# Tuning a nanobody against a PadR transcription regulator

The target, a PadR N-terminal domain-containing protein: MSTSQMLKGILEGCLLAIISEGEIYGYEMSEKLAKYGFTMASEGSIYPLLIRMQKEGLITSVMKESPSGPKRKYYTLTEKGEEALDEFMDRWEAMQSSVERLLEGKGRKK

The starting nanobody: EVQLVESGGGLVQPGGSLTLSCAASGFTGSPKIMAWYRQAPGKKRELVAGIRRLGFPRYMDSVKGRFTISRDNAKNSVYLQMNSLRAEDTAVYYCATLTRLLSRKNSDDDVDLWGQGTLVTVSS

This is the structural model for those sequences.
Amino acid sequence: MSTSQMLKGILEGCLLAIISEGEIYGYEMSEKLAKYGFTMASEGSIYPLLIRMQKEGLITSVMKESPSGPKRKYYTLTEKGEEALDEFMDRWEAMQSSVERLLEGKGRKK
Amino acid sequence: EVQLVESGGGLVQPGGSLTLSCAASGFTGSPKIMAWYRQAPGKKRELVAGIRRLGFPRYMDSVKGRFTISRDNAKNSVYLQMNSLRAEDTAVYYCATLTRLLSRKNSDDDVDLWGQGTLVTVSS
Repeated sequence: MSTSQMLKGILEGCLLAIISEGEIYGYEMSEKLAKYGFTMASEGSIYPLLIRMQKEGLITSVMKESPSGPKRKYYTLTEKGEEALDEFMDRWEAMQSSVERLLEGKGRKK
Repeated sequence: EVQLVESGGGLVQPGGSLTLSCAASGFTGSPKIMAWYRQAPGKKRELVAGIRRLGFPRYMDSVKGRFTISRDNAKNSVYLQMNSLRAEDTAVYYCATLTRLLSRKNSDDDVDLWGQGTLVTVSS
């Protein structure tokens, strides 16, 4: 099982966390995900999620021009997005706690 | 009885440092989110920093890089390291537990329990 398959169910939460750090455009999100080890999360899987998250009101975007460069779509969290991130953190903490307790019982024997 | 007890407040010179501590007692397990609020005279109480059980600290913009929140879940304690203090940091600092942590929203409505407060005065 690849890391990408394990993370498909939580990728939205990871994107919310990345966007919460400040205004960011889509290419930077891909780079940040790779930096954290999500190298299998392709632009193809990220972009549809961003569209859905915007339709659901979790994020908002604006097209910004650089002084002489191309326009870029920047994302920020809405108030609903901030709440969704908090709920994701709750779910992650509960899941992590449960998995760690289970795996502690599977630790190396002497 | 569930309570939050702050300590570490005092008088400090501009540019100085202080560490605030808050001990939580009477809780079943570790509180989900522990935080520091502050209230300057004539101002609304505002979130300074918060931290979830696994970490993930959040700070108001004016204290980023100067303040550090940390917690010790075994002791049910939260700490605020305050460096490079300024006159505008003068306030009563309150420990709190929160139902949710929304870093861009400063509201008393998210608070489960308040501590008594500890005064920090930054004065030359």

The site is mostly helical and strongly acidic, with target residues E82, D86, D90 and E93 lying alongside the hydrophobic M89. The nanobody meets it mainly through two loops, CDR2 (including positions 52 to 58) and CDR3 (including 99 to 105). Numbering is sequential along each chain, not by an antibody scheme. Every structure and binding change here is computed, and none is confirmed by measurement.

1. Could R to V at position 52, R to H at 58 and S to H at 103 cost the binder some grip? R52 forms salt bridges with target D86, D90 and E93, R58 hydrogen-bonds to target S20, and S103 grazes target E82. Yes, the predicted grip loosens sharply. No reliable pose emerges, though losing the salt bridges may contribute.

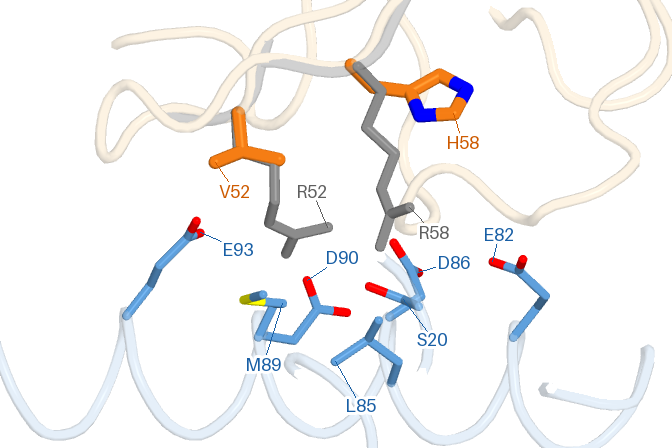
R to V at 52 and R to H at 58, overlaid on the earlier pose near target S20, D86 and E93, with old side chains gray, new ones orange and target residues blue. Dashes in these pictures mark polar contacts in a single prediction; the text follows the consensus of the predictions, so the two can differ.

2. Do F to R at position 56, T to N at 99 and L to I at 101 help or hinder? F56 rests on target M89, while T99 brushes target D86 and the L101 backbone hydrogen-bonds to it. They are a large predicted hindrance. The pose is uncertain, but arginine may be a poor partner for methionine.

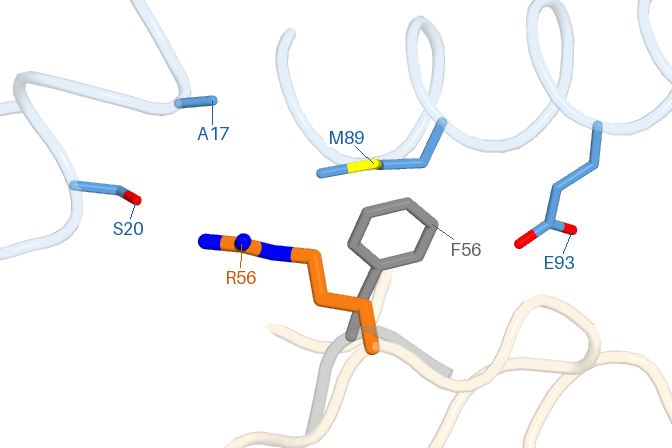
F to R at 56, overlaid on the earlier pose near target A17 and M89.

3. Is binding tighter or looser with R to N at position 58 and R to I at 100? R58 bonds to target S20, and R100 just reaches target D86. Looser, by prediction, with no dependable pose. Shedding positive charge plausibly weakens attraction to this acidic surface.

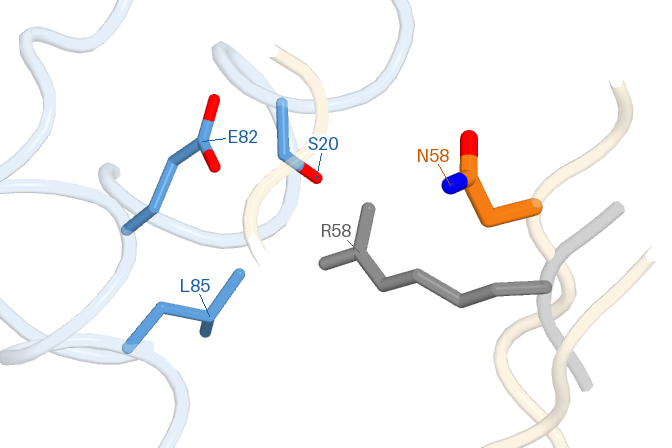
R to N at 58, near target S20, E82 and L85.

4. Could R to F at position 53 and L to Y at 54 weaken the hold? R53 skims target E93, and L54 lies against target E93 and Q96. Yes, the modelled hold weakens. The variant cannot be placed with confidence, but bulky rings may suit this polar patch poorly.

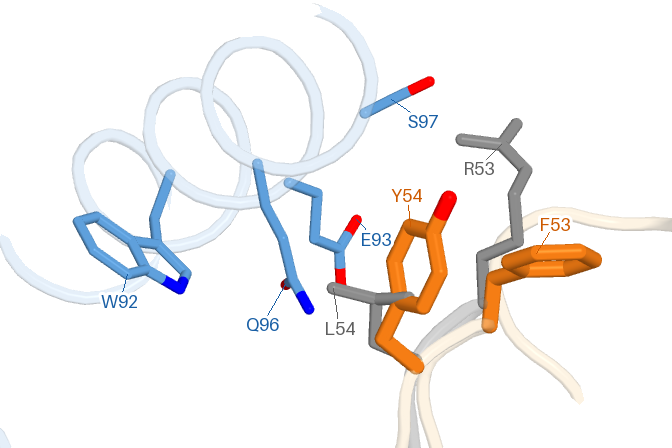
R to F at 53 and L to Y at 54, near target W92, E93 and Q96.

5. What is the verdict on S to I at position 103, where serine hardly meets target E82? It is a large predicted help, and this becomes the working design. The backbones of binder I103 and K105 now hydrogen-bond to E82, and binder R58 gains a salt bridge to it. Branched isoleucine probably steadies the loop in a shape that presents its backbone to the acid.

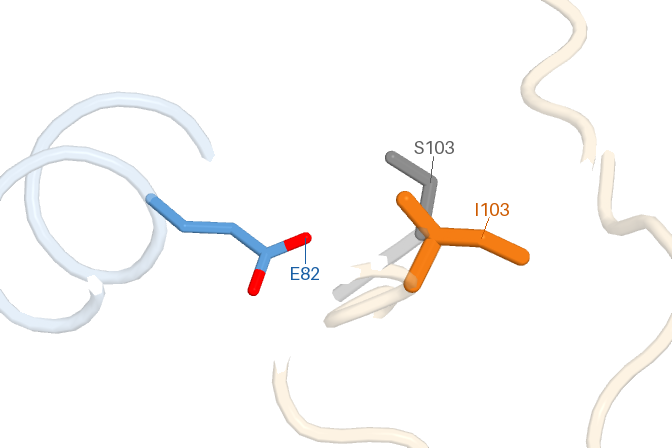
S to I at 103, beside target E82.

6. Do R to Y at position 52 and R to N at 104 make a tighter or a looser binder? R52 pairs with target D86, D90 and E93, while R104 contacts target L77 and E82. Tighter, by prediction, and both substitutions are kept. Y52 hydrogen-bonds to D86 and lies against it and target M89, while N104 retains the backbone bond to E82. Binder R53 takes up a salt bridge with E93, which may offset those lost.

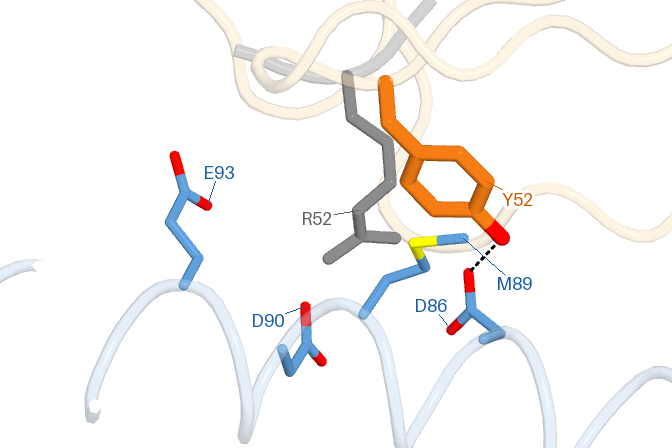
R to Y at 52, among target D86, M89, D90 and E93.

7. Could R to H at position 100 and L to R at 101 cost some grip? R100 leans on target D86, and the L101 backbone bonds to it. Yes, the computed grip loosens greatly. Both new residues only graze D86, and binder I103 loses its backbone bond to target E82, suggesting that the loop shifts.

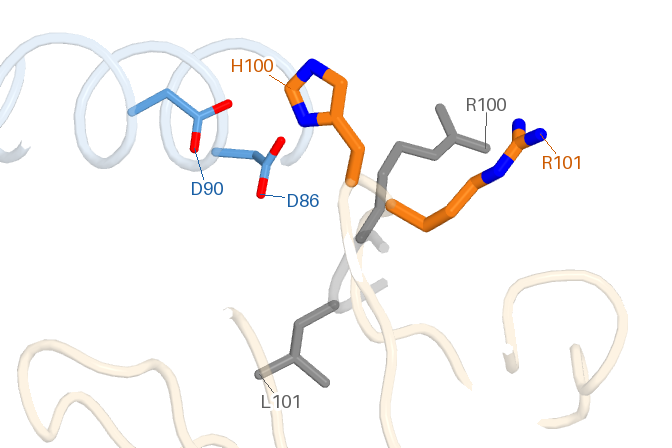
R to H at 100 and L to R at 101 near target D86 and D90, with the old binder overlaid on the new pose.

8. Are Y to R at position 52 and I to V at 103 a help, a hindrance or neither? Y52 contacts target D86 and M89, and the I103 backbone bonds to target E82. A predicted hindrance. R52 recovers its salt bridges, but binder R53 loses target E93 and V103 loses the backbone bond. Either substitution could be responsible.

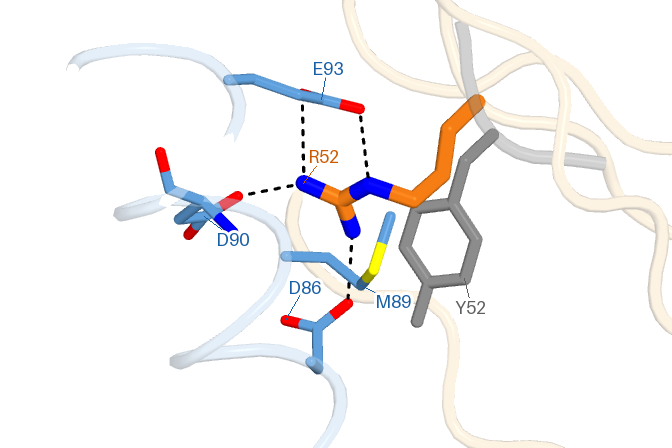
Y to R at 52, among target D86, M89, D90 and E93.

9. Does R to K at position 100, which rests against target D86, tighten or loosen binding? Neither: predicted affinity is about the same, so R100 stays. Lysine also rests on D86, and binder K105 regains a backbone bond to target E82 lost in trial 6. Either long, positive side chain seems to serve.

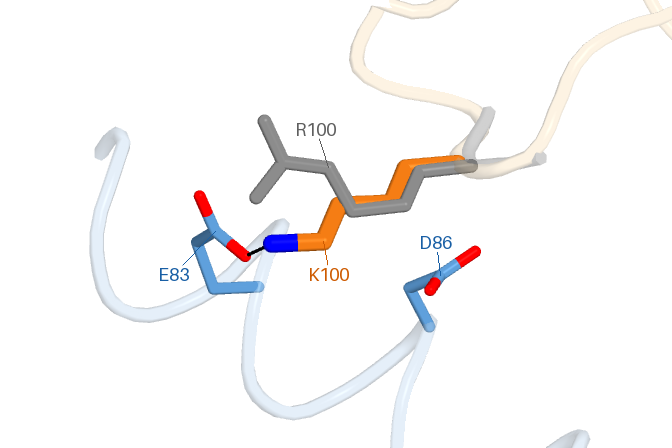
R to K at 100, near target E83 and D86.

10. Could Y to R at position 52, R to H at 53 and F to M at 56 weaken the hold? Y52 bonds to target D86, R53 pairs with target E93, and F56 touches target A17, E21 and M89. Yes, the predicted hold is far weaker. Without a trustworthy pose, contacts cannot explain the loss.

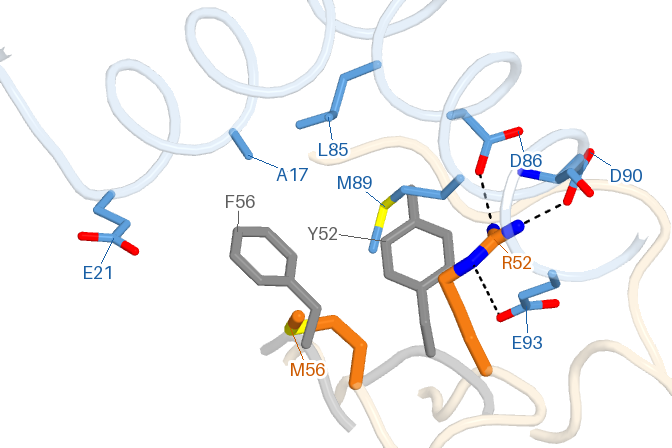
Y to R at 52 and F to M at 56, near target A17, D86 and M89.

11. What is the verdict on Y to N at position 52, F to N at 56 and I to N at 103? Both rings sit against target M89, and the I103 backbone bonds to target E82. A large predicted hindrance. The pose is unresolved, but small, polar asparagines probably cannot replace so much hydrophobic bulk.

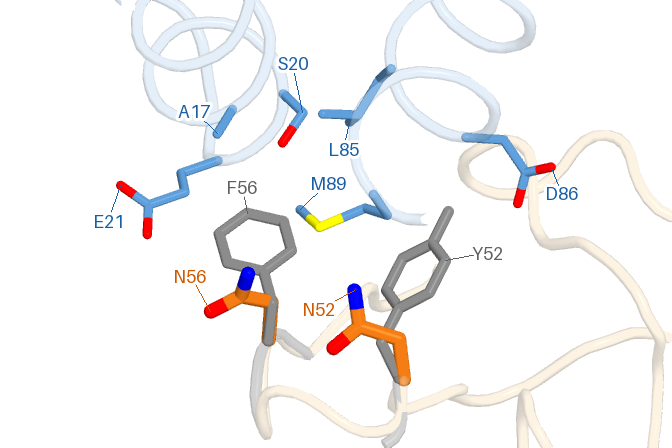
Y to N at 52 and F to N at 56, overlaid on the earlier pose near target A17, D86 and M89.

12. Is binding tighter or looser with Y to H at position 52 and R to E at 100? Both old residues contact target D86. Much looser, by prediction. H52 still touches target M89 but loses the hydrogen bond to D86, while E100 brings a negative charge close to that aspartate, probably repelling it.

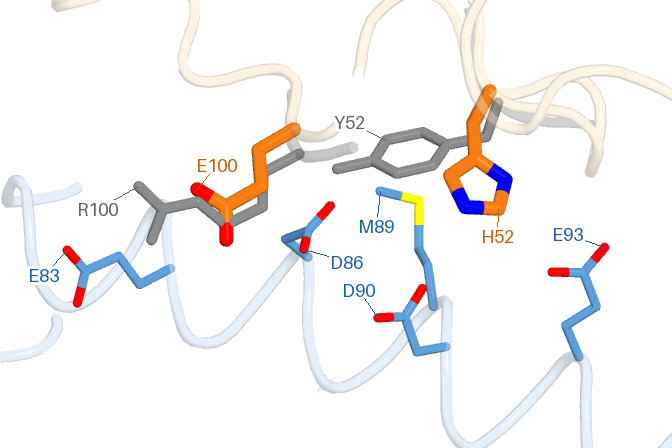
Y to H at 52 and R to E at 100, near target D86 and M89.

13. Could L to N at position 101, whose backbone bonds to target D86, cost some grip? Yes, the modelled grip loosens sharply, and no reliable pose remains. Although the bond comes from the backbone, leucine's side chain may help hold the loop in place to make it.

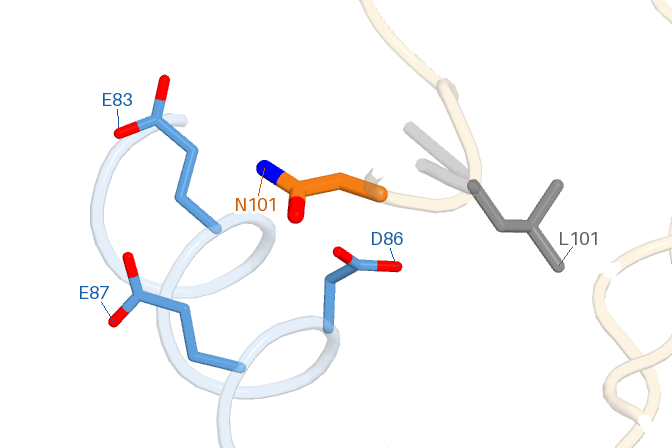
L to N at 101, overlaid on the earlier pose near target E83, D86 and E87.

14. Do L to I at position 54, P to A at 57 and N to L at 104 help or hinder? L54 touches target E93, P57 has no lasting target contact, and N104 engages target E82. They are a predicted help, and all join the working design. I54 moves onto target M89, A57 still lacks a steady contact, and L104 keeps E82 while spreading across target L77, T78 and E79. Binder K105 also regains its backbone bond to E82. The broader packing may explain the gain, though no substitution is tested alone.

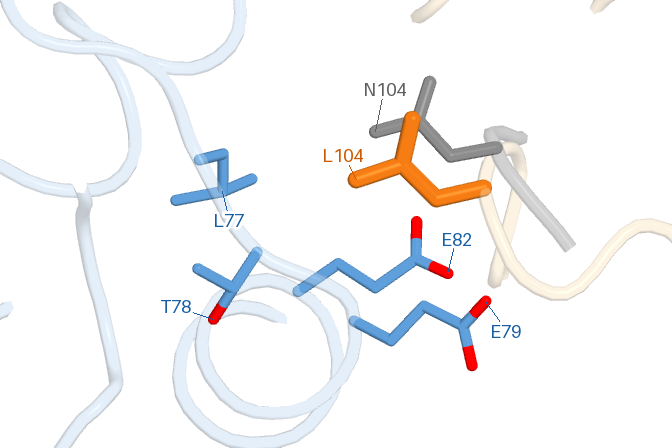
N to L at 104, beside target L77, T78, E79 and E82.

15. Do I to L at position 54 and F to M at 56 tighten or loosen binding? Both old residues touch target M89, and F56 also reaches target A17. Neither: computed affinity roughly matches the working design, which stands. L54 covers target M89 and E93, and M56 covers target L85 and M89, apparently an even exchange.

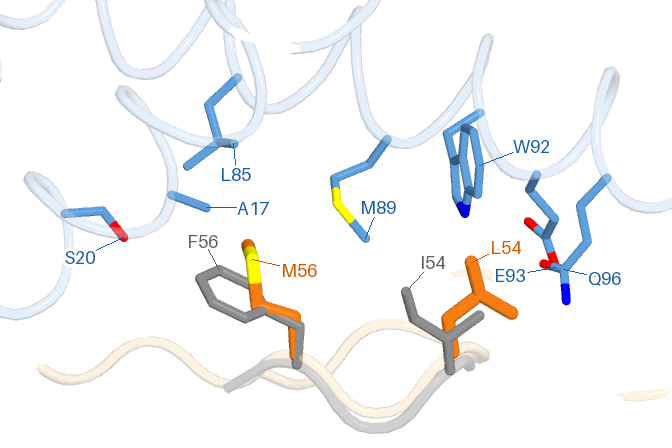
I to L at 54 and F to M at 56, near target A17, L85, M89 and E93.

16. Could L to H at position 101, with its backbone bond to target D86, weaken the hold? Yes, the predicted hold weakens greatly. H101 lies against D86 without that bond, binder R100 loses its packing on D86, and binder L102 loses its packing on target E82 and E83. Leucine again appears to organize the loop.

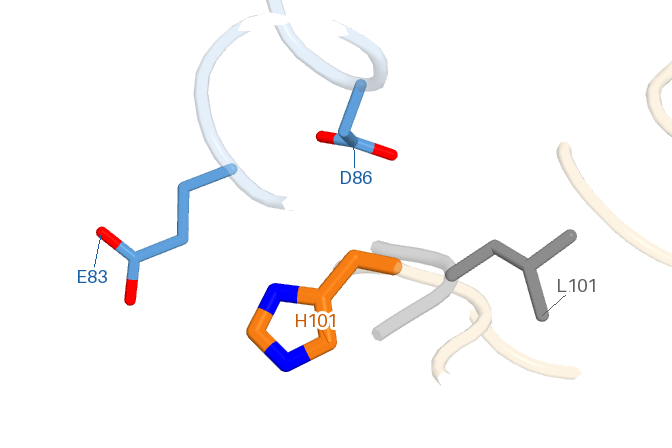
L to H at 101, near target E83 and D86.

17. What is the verdict on Y to L at position 52 and T to K at 99? Y52 bonds to target D86 and rests on target M89, while T99 only brushes D86. A large predicted hindrance, with no convincing pose. Leucine cannot supply tyrosine's hydrogen bond, though the lysine may also be at fault.

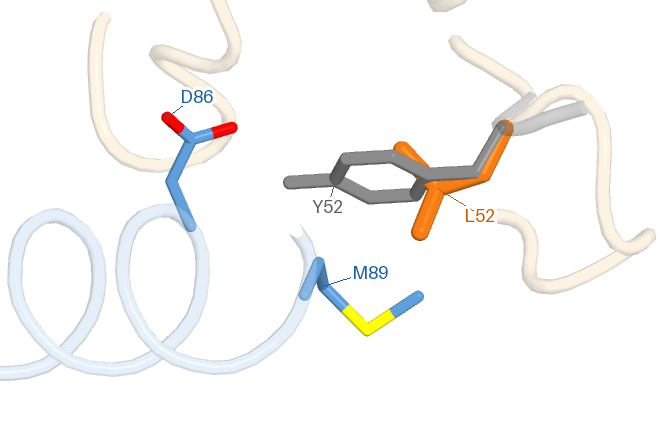
Y to L at 52, overlaid on the earlier pose near target D86 and M89.

18. Is binding tighter or looser with R to K at position 53 and L to H at 104? R53 pairs with target E93, and L104 covers target L77, T78, E79 and E82. Looser, by prediction. K53 keeps the salt bridge, while H104 adds a hydrogen bond to E82 but gives up L77 and T78. The lost packing may outweigh the new bond.

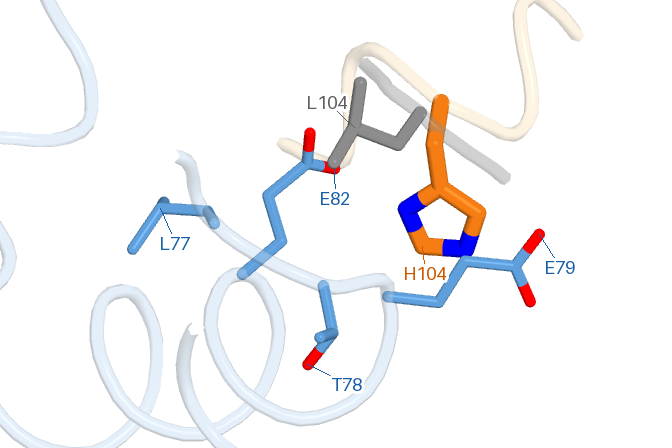
L to H at 104, beside target L77, T78, E79 and E82.

The best design comes from trial 14 and is predicted to bind far better than the start. It carries R to Y at 52, L to I at 54, P to A at 57, S to I at 103 and R to L at 104.

Its sequence: EVQLVESGGGLVQPGGSLTLSCAASGFTGSPKIMAWYRQAPGKKRELVAGIYRIGFARYMDSVKGRFTISRDNAKNSVYLQMNSLRAEDTAVYYCATLTRLLILKNSDDDVDLWGQGTLVTVSS

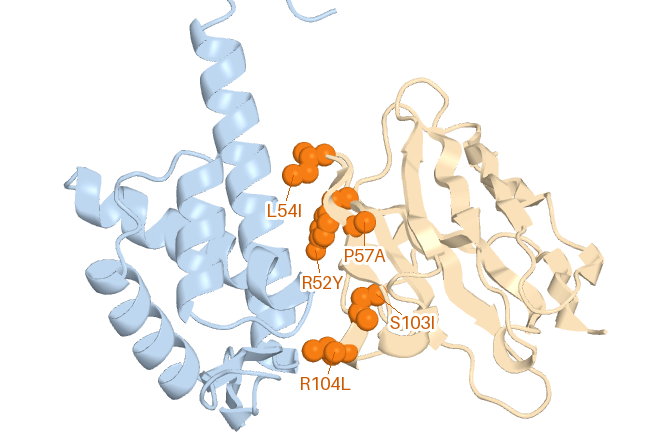
The final complex, with the target pale blue, the binder pale orange and side chains that differ from the start as orange spheres.

The predictions favor a CDR3 whose backbone hydrogen-bonds to the target's acids, reaching D86 from binder position 101 and E82 from 103 to 105. Leucine at 101 and isoleucine at 103 have the clearest support, probably because they shape the loop. Leucine at 104 appears to suit the patch from target L77 to E79.

In CDR2, they favor hydrophobic side chains around target M89: tyrosine at 52, which also bonds to target D86, with some latitude at 54 and 56. Positive side chains at binder positions 32, 53, 58 and 100 complement the surrounding acids, and either arginine or lysine serves at 100.

Above all, the predictions argue against polar replacements for binder L101. Less certainly, since these come from combined substitutions, they also disfavor an acid at 100, polar residues at 56 and giving up the tyrosine at 52.